# Cupin type-2 domain-containing protein: an antibody Fv, mutation by mutation

The target is a cupin type-2 domain-containing protein from Pseudomonadota.

Target sequence: MPNLLADIPADLPQELFQTLFSGSAGFRVERIVSRGHASPEDFWYDQDEHEWVLLLAGAAELAYADPPRHQQLAPGDAVLIPAHCRHRVAWTTPAQDSVWLAVFFSEK

Starting antibody, heavy chain then light chain: VH: QVQLVQSGAEVKKPGASVKVSCETSGYRGDSLGISWVRQAPGHGLEWMGWISFGSGKTNYAQKLQGRVTMTTDTSTSTAYMELRSLRSDDTAVYYCARLQFRRFILDYWGQGTLVTVSS VL: DIQMTQSPSSVSASVGDRVTITCRASQGVYDNLAWFQHKPGKAPKLLIYAASILKSGVPSRFSGSGSGTDFTLTISSLQPEDFATYYCQQNYGNLATFGQGTRLEIK

Backbone model:
């Protein structure tokens, strides 16, 4: 069984997205690794898919556009981000790796 | 429905410039980008670069650096690609494609614009 | 520079056949690989992203597999509308490189 906190590349110039598994019903599960990375200012993700995300390690802050708000995450925190909910990664700690488990799914 | 509609075919002489437009509709574009890809006759697809609608940030293919400029007009939801100092080997069909910055996915494409460069 | 090499360059097949197309990257790209279908006079069409994830609306007869350097597109039962040129594309980081294409023709 893979340990999601292991085997993180020493060089991480951008967030690392890795598919862990997927299903024919239109879902996928990813590991995401951040190391002080943040979305550029004025970048908003606007996805066709719903995203359920769990922070496994590190520390992070999400920002939302509609309505504007921020949400701080610690290990164990989970968030459901609906499709087309504009969001961005405002901050991740540079002090350690932040490891996320994300489930992407759609109703169609 | 997501739609990208490009400007019409152009015929240009060597040394001239061309500016191709890509009008987007059916989605909110301010969090996405546009990538430009071309295909010369008898050749495969060649990536040219991308532009972000939100930030205006660009990234160009190295071989085109200095000859290409990509811009956006958010009020008309339109992206532009200008290629300068045209040569005969710039003859190609030029495509725009919607860029999802998460994983840099090109999920919807315009119909293509033929640019012919001949003396 | 990550180079993408497709095999075969062309394949002739009949309706109902199972067809496999491969793509090799010159260095590892994790699962950052997409497959496109391109018919003459039409825009390219995204089929698969993240190596194995079908884009919404793409028929389930298309499937993708692989990670790292070696990737495969499979069409399990070829239909008349599937005759086209297929391209793989790596999109690791903010760069893009296409394979040279595989032309799928009616036998």
């Amino acid at each position: 069984m893979p340990n999601l906190l292991a085997d993180i590349p020493a060089d991480l110039p951008q967030e690392l997205f890795q598919t862990l598994f997927s299903g024919s019903a239109g879902f996928r599960v990813e590991r995401i690794v951040s190391r002080g990375h943040a979305s550029p200012e004025d970048f908003w993700y606007d996805q066709d898919e719903h995203e359920w995300v769990l922070l496994l390690a590190g520390a992070a802050e999400l920002a939302y556009a509609d309505p504007p708000r921020h949400q701080q995450l610690a290990p164990g925190d989970a968030v459901l981000i609906p499709a087309h909910c504009r969001h961005r990664v405002a901050w991740t700690t540079p002090a350690q790796d932040s490891v996320w488990l994300a489930v992407f799914f759609s109703e169609k | 429905q997501v739609q990208l509609v490009q400007s019409g075919a152009e015929v240009k002489k060597p040394g001239a410039s061309v500016k191709v437009s890509c009008e987007t509709s059916g989605y909110r574009g301010d969090s996405l980008g546009i990538s430009w890809v071309r295909q010369a006759p008898g050749h495969g697809l060649e990536w040219m670069g991308w532009i972000s609608f939100g930030s205006g940030k660009t990234n160009y293919a190295q071989k085109l650096q200095g000859r290409v400029t990509m811009t956006t007009d958010t009020s008309t939801s339109t992206a532009y690609m200008e290629l300068r100092s045209l040569r005969s080997d710039d003859t190609a069909v030029y495509y725009c494609a919607r860029l999802q910055f998460r994983r840099f996915i090109l999920d919807y494409w315009g119909q293509g614009t033929l640019v012919t460069v001949s003396s | 520079d990550i180079q993408m090499t497709q095999s075969p360059s062309s394949v002739s097949a009949s309706v109902g056949d199972r067809v496999t197309i491969t793509c090799r990257a010159s260095q590892g790209v994790y699962d950052n690989l997409a497959w496109f279908q391109h018919k003459p006079g039409k825009a390219p069409k995204l089929l698969i992203y993240a190596a194995s994830i079908l884009k919404s609306g793409v028929p389930s007869r298309f499937s993708g597999s692989g990670s790292g350097t070696d990737f495969t597109l499979t069409i399990s039962s070829l239909q008349p509308e599937d005759f086209a040129t297929y391209y793989c594309q790596q999109n690791y980081g903010n760069l893009a490189t296409f394979g040279q294409g595989t032309r799928l023709e009616i036998k």

Every structure and every statement about binding here is computed, and none of it has been measured. Residues are numbered sequentially along each chain, not by an antibody numbering scheme.

## Light-chain Ser52Phe

This candidate changes light-chain Ser52, in CDR-L2, to phenylalanine. The predicted effect on binding, judged against the starting antibody, is neutral, so the current lead keeps Ser52.

The serine only grazes Ser22 on the target. The phenylalanine is far larger and more hydrophobic, but the model does not settle on a placement for it. With so little contact at stake before the change, there was probably little to lose, and no dependable new contact appears to offset the extra bulk.

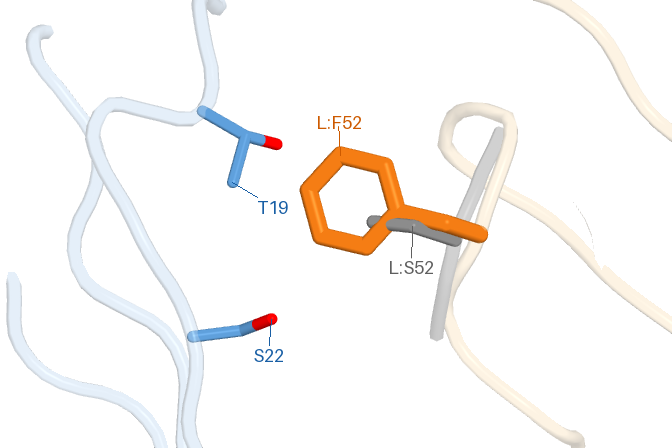
Light-chain Ser52Phe, with the old side chain in gray, the new one in orange and target residues Thr19 and Ser22 in blue. These views use one predicted model apiece and draw its polar contacts as dashes; the text counts only contacts that most of the models share.

## Heavy-chain Arg103Tyr

Here heavy-chain Arg103, in CDR-H3, becomes tyrosine. For this variant, the predicted strength of binding shrinks, and the arginine stays.

In the current lead, Arg103 forms a salt bridge with the target's Glu30 and packs against its Phe17. The tyrosine has no confidently modelled position. Tyrosine can still offer an aromatic surface, but it carries no positive charge to pair with Glu30, which is the likeliest reason for the loss.

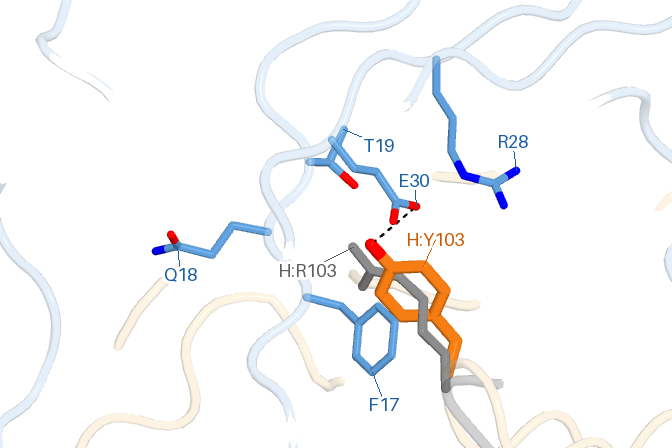
Heavy-chain Arg103Tyr, drawn with target residues Phe17, Gln18, Thr19, Arg28 and Glu30.

## Heavy-chain Ser52Phe

This is position 52 again, but on the other chain: heavy-chain Ser52, in CDR-H2, becomes phenylalanine. The variant's predicted binding to the target parallels the current lead's, and serine is retained.

The serine packs on Phe43 of the target, while the new phenylalanine holds no steady contact at all. The whole modelled pose shifts as well. Heavy-chain Arg28 and Asp30 lose their contacts with the target's Arg86, including the Asp30 salt bridge. In exchange, heavy-chain Phe101 reaches Tyr45, Arg103 hydrogen-bonds to the backbone of Phe17, and Phe104 packs on Gln14. These gains and losses may roughly cancel, though the contacts alone can't prove it.

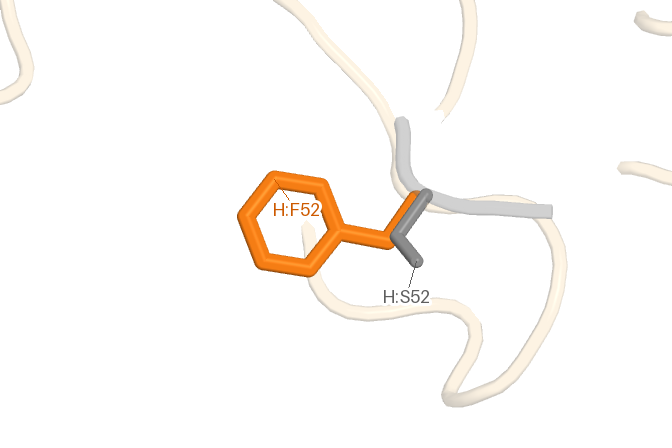
Heavy-chain Ser52Phe, with the old binder laid onto the new pose and no target residue close enough to be drawn.

## Light-chain Tyr30Leu

Light-chain Tyr30, in CDR-L1, is replaced by leucine. This candidate is predicted to show weaker binding than the current lead, which therefore keeps its tyrosine.

Tyr30 packs on the target's Leu16. Leucine is also hydrophobic, so it looks like a reasonable partner for another leucine, yet the model gives it no reliable placement. A plausible reading is that the smaller, non-aromatic side chain covers less of this surface than tyrosine does.

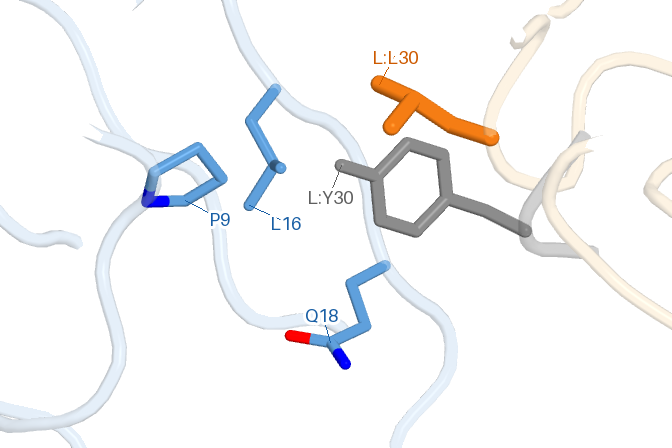
Light-chain Tyr30Leu, drawn with target residues Pro9, Leu16 and Gln18.

## Heavy-chain Phe101Tyr

In CDR-H3, heavy-chain Phe101 becomes tyrosine, which amounts to adding one hydroxyl group to the ring. The predicted effect on binding, judged against the current lead, is an improvement. Tyr101 is carried forward.

Phe101 packs on the target's Phe43 alone. Tyr101 packs on Phe43, Pro40 and Tyr45. Tyrosine keeps the aromatic ring and adds some polarity, which probably suits a patch that itself mixes aromatic and polar character. One contact disappears elsewhere, the packing of light-chain Ile53 on the target's Arg28, but the overall prediction still favors the change.

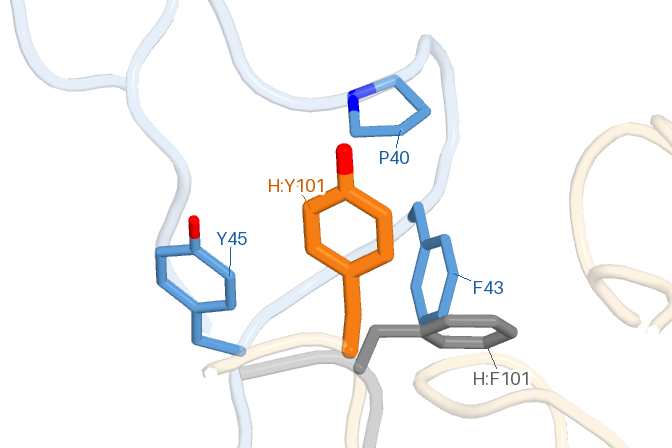
Heavy-chain Phe101Tyr, drawn with target residues Pro40, Phe43 and Tyr45.

## Light-chain Ser52Thr

Back in CDR-L2, light-chain Ser52 now becomes threonine, a much smaller step than phenylalanine. For this variant, the predicted strength of binding persists at the level of the current lead, and serine remains.

Neither side chain makes a steady contact with the target. Threonine is still small and still carries a hydroxyl, so an unchanged prediction is what one would expect from a position that contributes little directly.

## Heavy-chain Asp30Leu

Heavy-chain Asp30, in CDR-H1, is changed to leucine. The variant's predicted binding falls far below that of the current lead, so the aspartate stays.

Asp30 forms a salt bridge with the target's Arg86. Leucine has no charge to offer, and the model finds no confident position for it. Losing the negative partner for Arg86 is the natural explanation for such a large predicted drop.

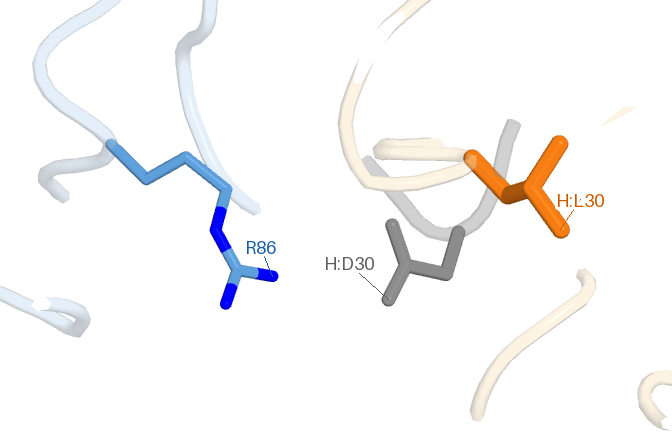
Heavy-chain Asp30Leu, drawn with target residue Arg86.

## Heavy-chain Leu32Phe + Arg102Lys

Two heavy-chain mutations arrive together: Leu32Phe in CDR-H1 and Arg102Lys in CDR-H3. The double variant is predicted to show stronger binding than the current lead, and both mutations are carried forward.

Leu32 only grazes the target's Phe43 and Trp44, whereas Phe32 packs on Asp46. Arg102 packs on Phe17, Tyr45 and Phe104 and forms a salt bridge with Glu51, but it also sits near the like-charged Arg28 of the target. Lys102 keeps the packing and the salt bridge, adds hydrogen bonds to Gln47 and His87, and no longer sits close to Arg28. That clash of charges now falls to heavy-chain Arg103 instead.

Around them, heavy-chain Trp50 gains packing on Phe43 and light-chain Tyr49 gains a hydrogen bond to Glu49, while Tyr101 loses Pro40. Lysine preserves the positive charge that Glu51 calls for, but the two mutations were never separated, so neither can claim the gain.

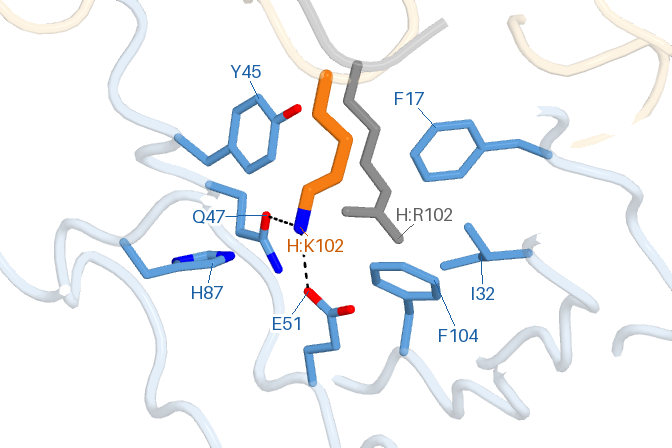
The Arg102Lys part of the heavy-chain pair, drawn with target residues Phe17, Ile32, Tyr45, Gln47, Glu51, His87 and Phe104.

## Light-chain Tyr30Leu, on the updated lead

The same CDR-L1 mutation is now made in a different background, one with heavy-chain Phe32, Tyr101 and Lys102. The predicted effect on binding, judged against the current lead, is again a reduction, and Tyr30 stays.

This time the leucine has a modelled position, which makes the comparison more informative. Tyr30 packs on the target's Pro9, Leu16 and Gln18, but Leu30 packs on Leu16 only. Two hydrogen bonds appear elsewhere, from heavy-chain Arg103 to the backbone of Phe17 and from the backbone of light-chain Gly93 to Gln14. They evidently don't make up the difference in the prediction. The reduced reach of a smaller side chain fits both attempts.

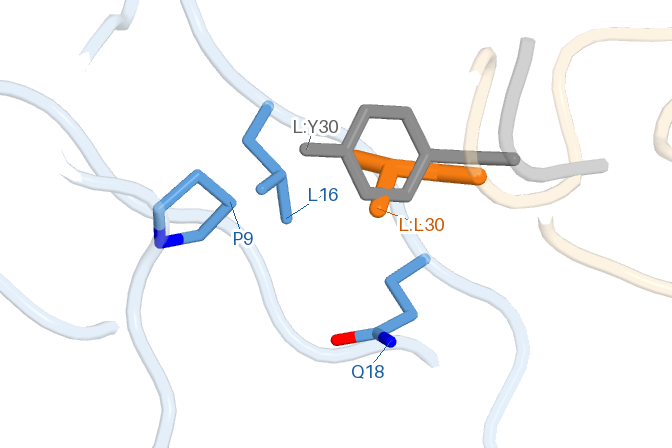
Light-chain Tyr30Leu in the updated lead, drawn with target residues Pro9, Leu16 and Gln18.

## Heavy-chain Tyr101Leu

The tyrosine introduced earlier in CDR-H3 is replaced by leucine. For this variant, the predicted strength of binding shrinks, and the current lead holds on to Tyr101.

Leu101 still packs on Phe43 and Tyr45, the same two target residues that Tyr101 touches. So a list of neighbors doesn't show the problem. Leucine lacks both the aromatic ring and the hydroxyl, and that probably makes for a poorer match to these two aromatic residues. Elsewhere, heavy-chain Ser31 gains packing on Trp44 and Lys102 loses its packing on Phe104.

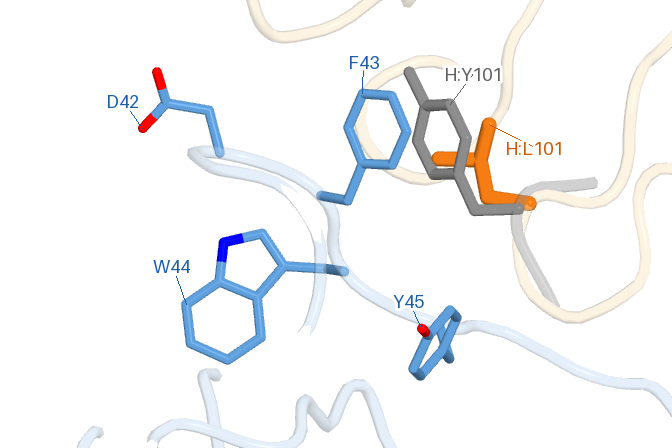
Heavy-chain Tyr101Leu, drawn with target residues Asp42, Phe43, Trp44 and Tyr45.

## Heavy-chain Ser31Val

Heavy-chain Ser31, in CDR-H1, becomes valine, which is a little larger and not polar. The variant's binding is predicted to underperform the current lead's, so serine is kept.

Ser31 hydrogen-bonds to the target's Arg86 and packs on Asp46. Valine's side chain can't form that hydrogen bond, and it makes only a slight contact with Phe43. The pose also shifts: heavy-chain Arg28 leaves Arg86, and Phe32 trades Asp46 for Pro40. Tyr101 picks up Pro40 too, while Lys102 moves near the like-charged Arg28 of the target. Loss of polarity beside charged residues is the simplest explanation.

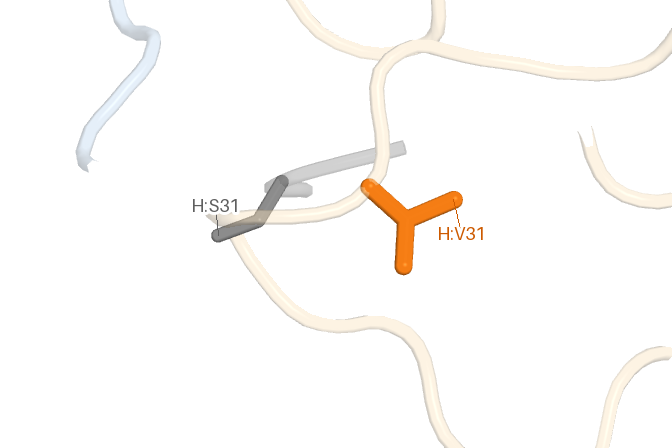
Heavy-chain Ser31Val, with the old binder laid onto the new pose and no target residue close enough to be drawn.

## Heavy-chain Ser52Asn + Arg103Tyr

This candidate pairs Ser52Asn in CDR-H2 with Arg103Tyr in CDR-H3, both on the heavy chain. Its binding is predicted to be much weaker than the current lead's, and neither mutation is kept.

Ser52 hydrogen-bonds to the target's Asp42. Arg103 forms a salt bridge with Glu30, hydrogen-bonds to Thr19 and packs on Phe17, despite lying near the target's like-charged Arg28. Neither replacement has a confident modelled position. Arg103Tyr was also predicted to weaken binding by itself in the starting antibody, consistent with the need for a positive charge near Glu30. How much Ser52Asn adds to the damage remains unknown.

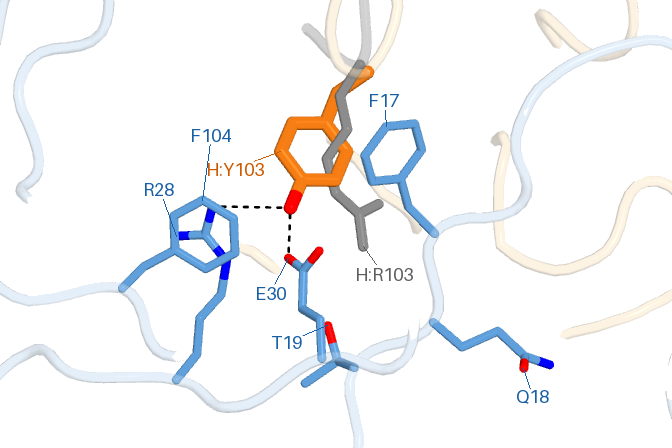
The Arg103Tyr part of the heavy-chain pair, drawn with target residues Phe17, Gln18, Thr19, Arg28, Glu30 and Phe104.

## Light-chain Asn94Tyr

Light-chain Asn94, in CDR-L3, becomes tyrosine. The predicted effect on binding, judged against the current lead, is an improvement, and Tyr94 is carried forward.

Asn94 merely brushes Gln14 on the target. Tyr94 packs on Pro40 and Phe43, part of the same patch that heavy-chain Tyr101 uses. The neighboring Gly93 also gains a hydrogen bond from its backbone to Gln14. Trading a small polar side chain for a large aromatic one probably helps because there is a hydrophobic surface within reach.

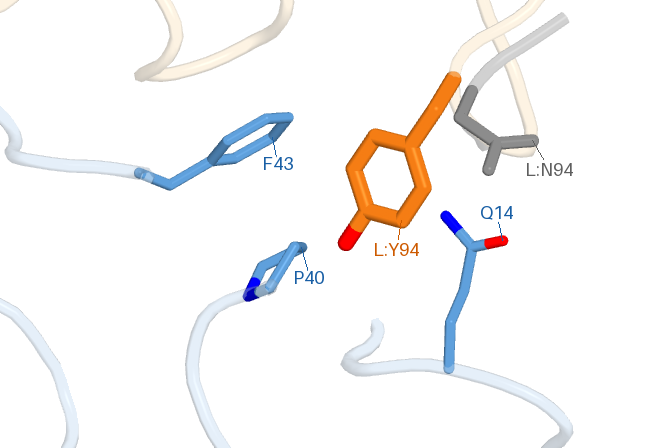
Light-chain Asn94Tyr, drawn with target residues Gln14, Pro40 and Phe43.

## Heavy-chain Gly33Phe

Heavy-chain Gly33, in CDR-H1, is changed to phenylalanine. For this variant, the predicted strength of binding shrinks by a large margin, and the glycine stays.

Gly33 has no steady contact with the target, while Phe33 packs on Pro40 and Phe43. Judged on that alone, the mutation looks attractive. But its neighbors in the loop lose theirs: Arg28 its salt bridge with Asp66, Ser31 its hydrogen bond to Arg86, and Phe32 its packing on Asp46. A bulky ring in place of glycine probably disturbs the loop, and one new hydrogen bond, from heavy-chain Arg103 to the backbone of Phe17, doesn't rescue the prediction.

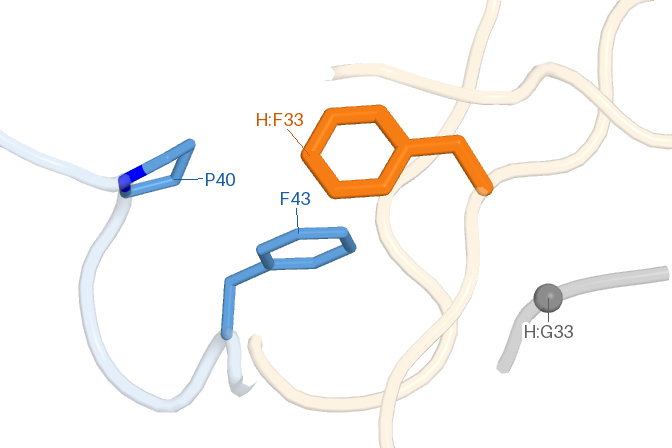
Heavy-chain Gly33Phe, drawn with target residues Pro40 and Phe43.

## Heavy-chain Ser55His + light-chain Tyr94Glu

One mutation falls on each chain: Ser55His in CDR-H2 and Tyr94Glu in CDR-L3. The double variant's binding is predicted to underperform the current lead's, which keeps Ser55 and Tyr94.

His55 still packs on the target's Asp42 but loses the hydrogen bond that Ser55 makes there. Glu94 has no steady contact, so the packing on Pro40 and Phe43 is gone. The light-chain Gly93 and heavy-chain Ser31 hydrogen bonds disappear too, while heavy-chain Ser52 and Lys57 gain packing on Phe43 and Arg103 gains a hydrogen bond to the backbone of Phe17. A charged side chain is probably a poor substitute for an aromatic one on this patch, but the pair can't tell us how the loss divides.

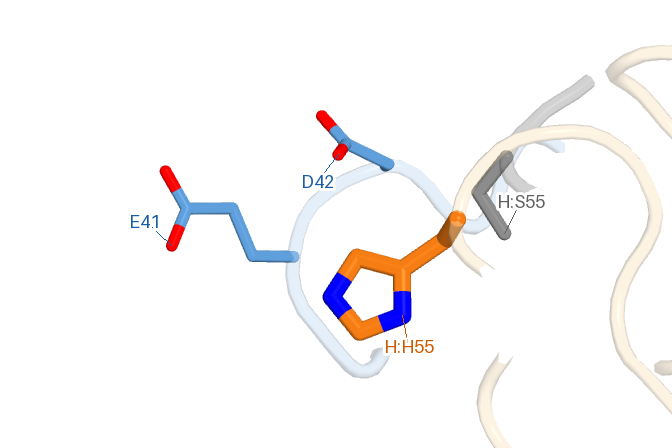
The heavy-chain Ser55His part of the pair, drawn with target residues Glu41 and Asp42.

## Heavy-chain Gly54Thr

Heavy-chain Gly54, in CDR-H2, becomes threonine. This candidate is predicted to bind on par with the current lead, and glycine is retained.

Neither residue makes a steady contact with the target. The only change elsewhere is that heavy-chain Ser31 gains packing on Arg86. The modest added size appears to be tolerated here, in a spot that doesn't take part directly.

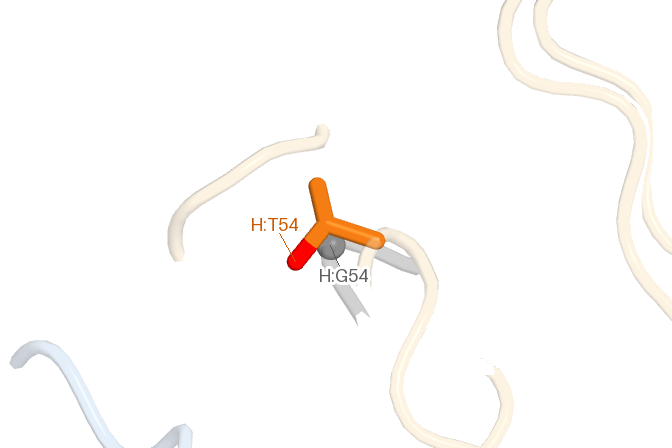
Heavy-chain Gly54Thr, with no target residue close enough to be drawn.

## Light-chain Ile53Leu

Light-chain Ile53, in CDR-L2, is swapped for leucine, a side chain of the same size and similar hydrophobicity. The predicted effect on binding, judged against the current lead, is a reduction, so isoleucine stays.

Both residues pack on the target's Arg28, and no other contact changes. The contacts don't explain this result. The two side chains differ in shape, which may matter, but nothing here demonstrates it.

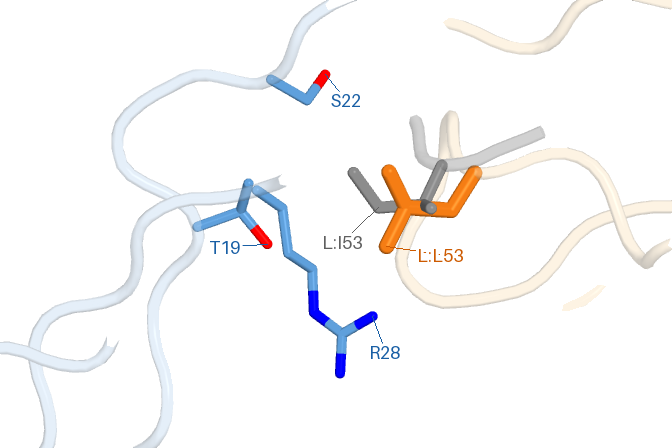
Light-chain Ile53Leu, drawn with target residues Thr19, Ser22 and Arg28.

## Light-chain Asp31Glu

Light-chain Asp31, in CDR-L1, becomes glutamate, which has the same charge on a longer side chain. For this variant, the predicted strength of binding shrinks, and aspartate is kept.

Glu31 retains the hydrogen bonds to Thr19 and its backbone, and even adds packing on Gln18. Light-chain Tyr92 gains Pro13, but Tyr49 loses its hydrogen bond to the target's Arg28. The extra length may fit less well here, though that is a tentative reading, since most of the local contacts survive.

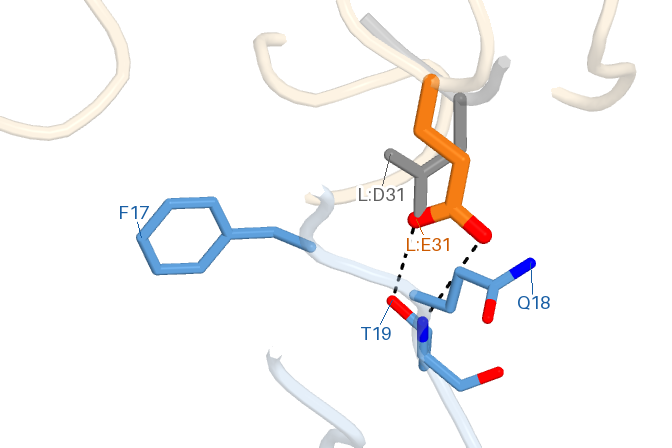
Light-chain Asp31Glu, drawn with target residues Phe17, Gln18 and Thr19.

## The final design

The best design overall is the starting antibody with heavy-chain Leu32Phe, Phe101Tyr and Arg102Lys plus light-chain Asn94Tyr. Its binding is predicted to be far stronger than the starting antibody's, and its modelled interface carries moderate confidence.

Final design, heavy chain then light chain: VH: QVQLVQSGAEVKKPGASVKVSCETSGYRGDSFGISWVRQAPGHGLEWMGWISFGSGKTNYAQKLQGRVTMTTDTSTSTAYMELRSLRSDDTAVYYCARLQYKRFILDYWGQGTLVTVSS VL: DIQMTQSPSSVSASVGDRVTITCRASQGVYDNLAWFQHKPGKAPKLLIYAASILKSGVPSRFSGSGSGTDFTLTISSLQPEDFATYYCQQNYGYLATFGQGTRLEIK

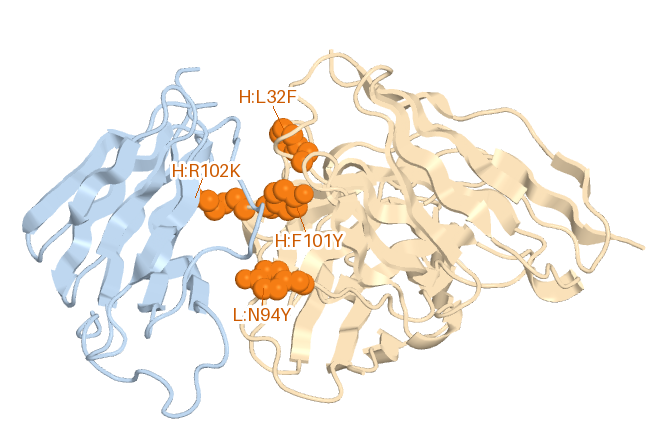
The whole final complex, with the target in pale blue, the binder in pale orange and the side chains that differ from the start as orange spheres.

## What this target wants from a binder

The predictions favor matching charge first. Heavy-chain Asp30 should stay negative to face the target's Arg86, and heavy-chain Arg103 should stay positive to face Glu30. Heavy-chain position 102 also appears to want a positive charge for Glu51. Lysine is the better-supported choice there, although it was only tested alongside Phe32, so the benefit of either remains shared.

Next comes the patch formed by the target's Pro40, Phe43 and Tyr45. The predictions favor tyrosine at heavy-chain 101, over both phenylalanine and leucine, and tyrosine at light-chain 94, over asparagine. Glutamate at light-chain 94 looks unpromising, but it was tried only together with Ser55His. On the light chain, Tyr30 is favored over leucine in both backgrounds, Asp31 over glutamate, and Ile53 over leucine, the last for reasons the contacts don't reveal.

In CDR-H1, a small polar serine at 31 and a glycine at 33 are favored. Phe33 is the useful warning: it gains packing on the target yet is predicted to bind far worse, so a new contact is worth little if the loop around it loses its own.

Some positions seem forgiving. Light-chain 52 accepts phenylalanine or threonine, and heavy-chain 54 accepts threonine, without a predicted gain or loss. Heavy-chain 52 tolerates phenylalanine in the starting antibody, but asparagine there, like histidine at heavy-chain 55, was never tested alone. What the predictions advise against most clearly is removing charge at heavy-chain 30 or 103, removing polarity at 31, and forcing bulk into 33.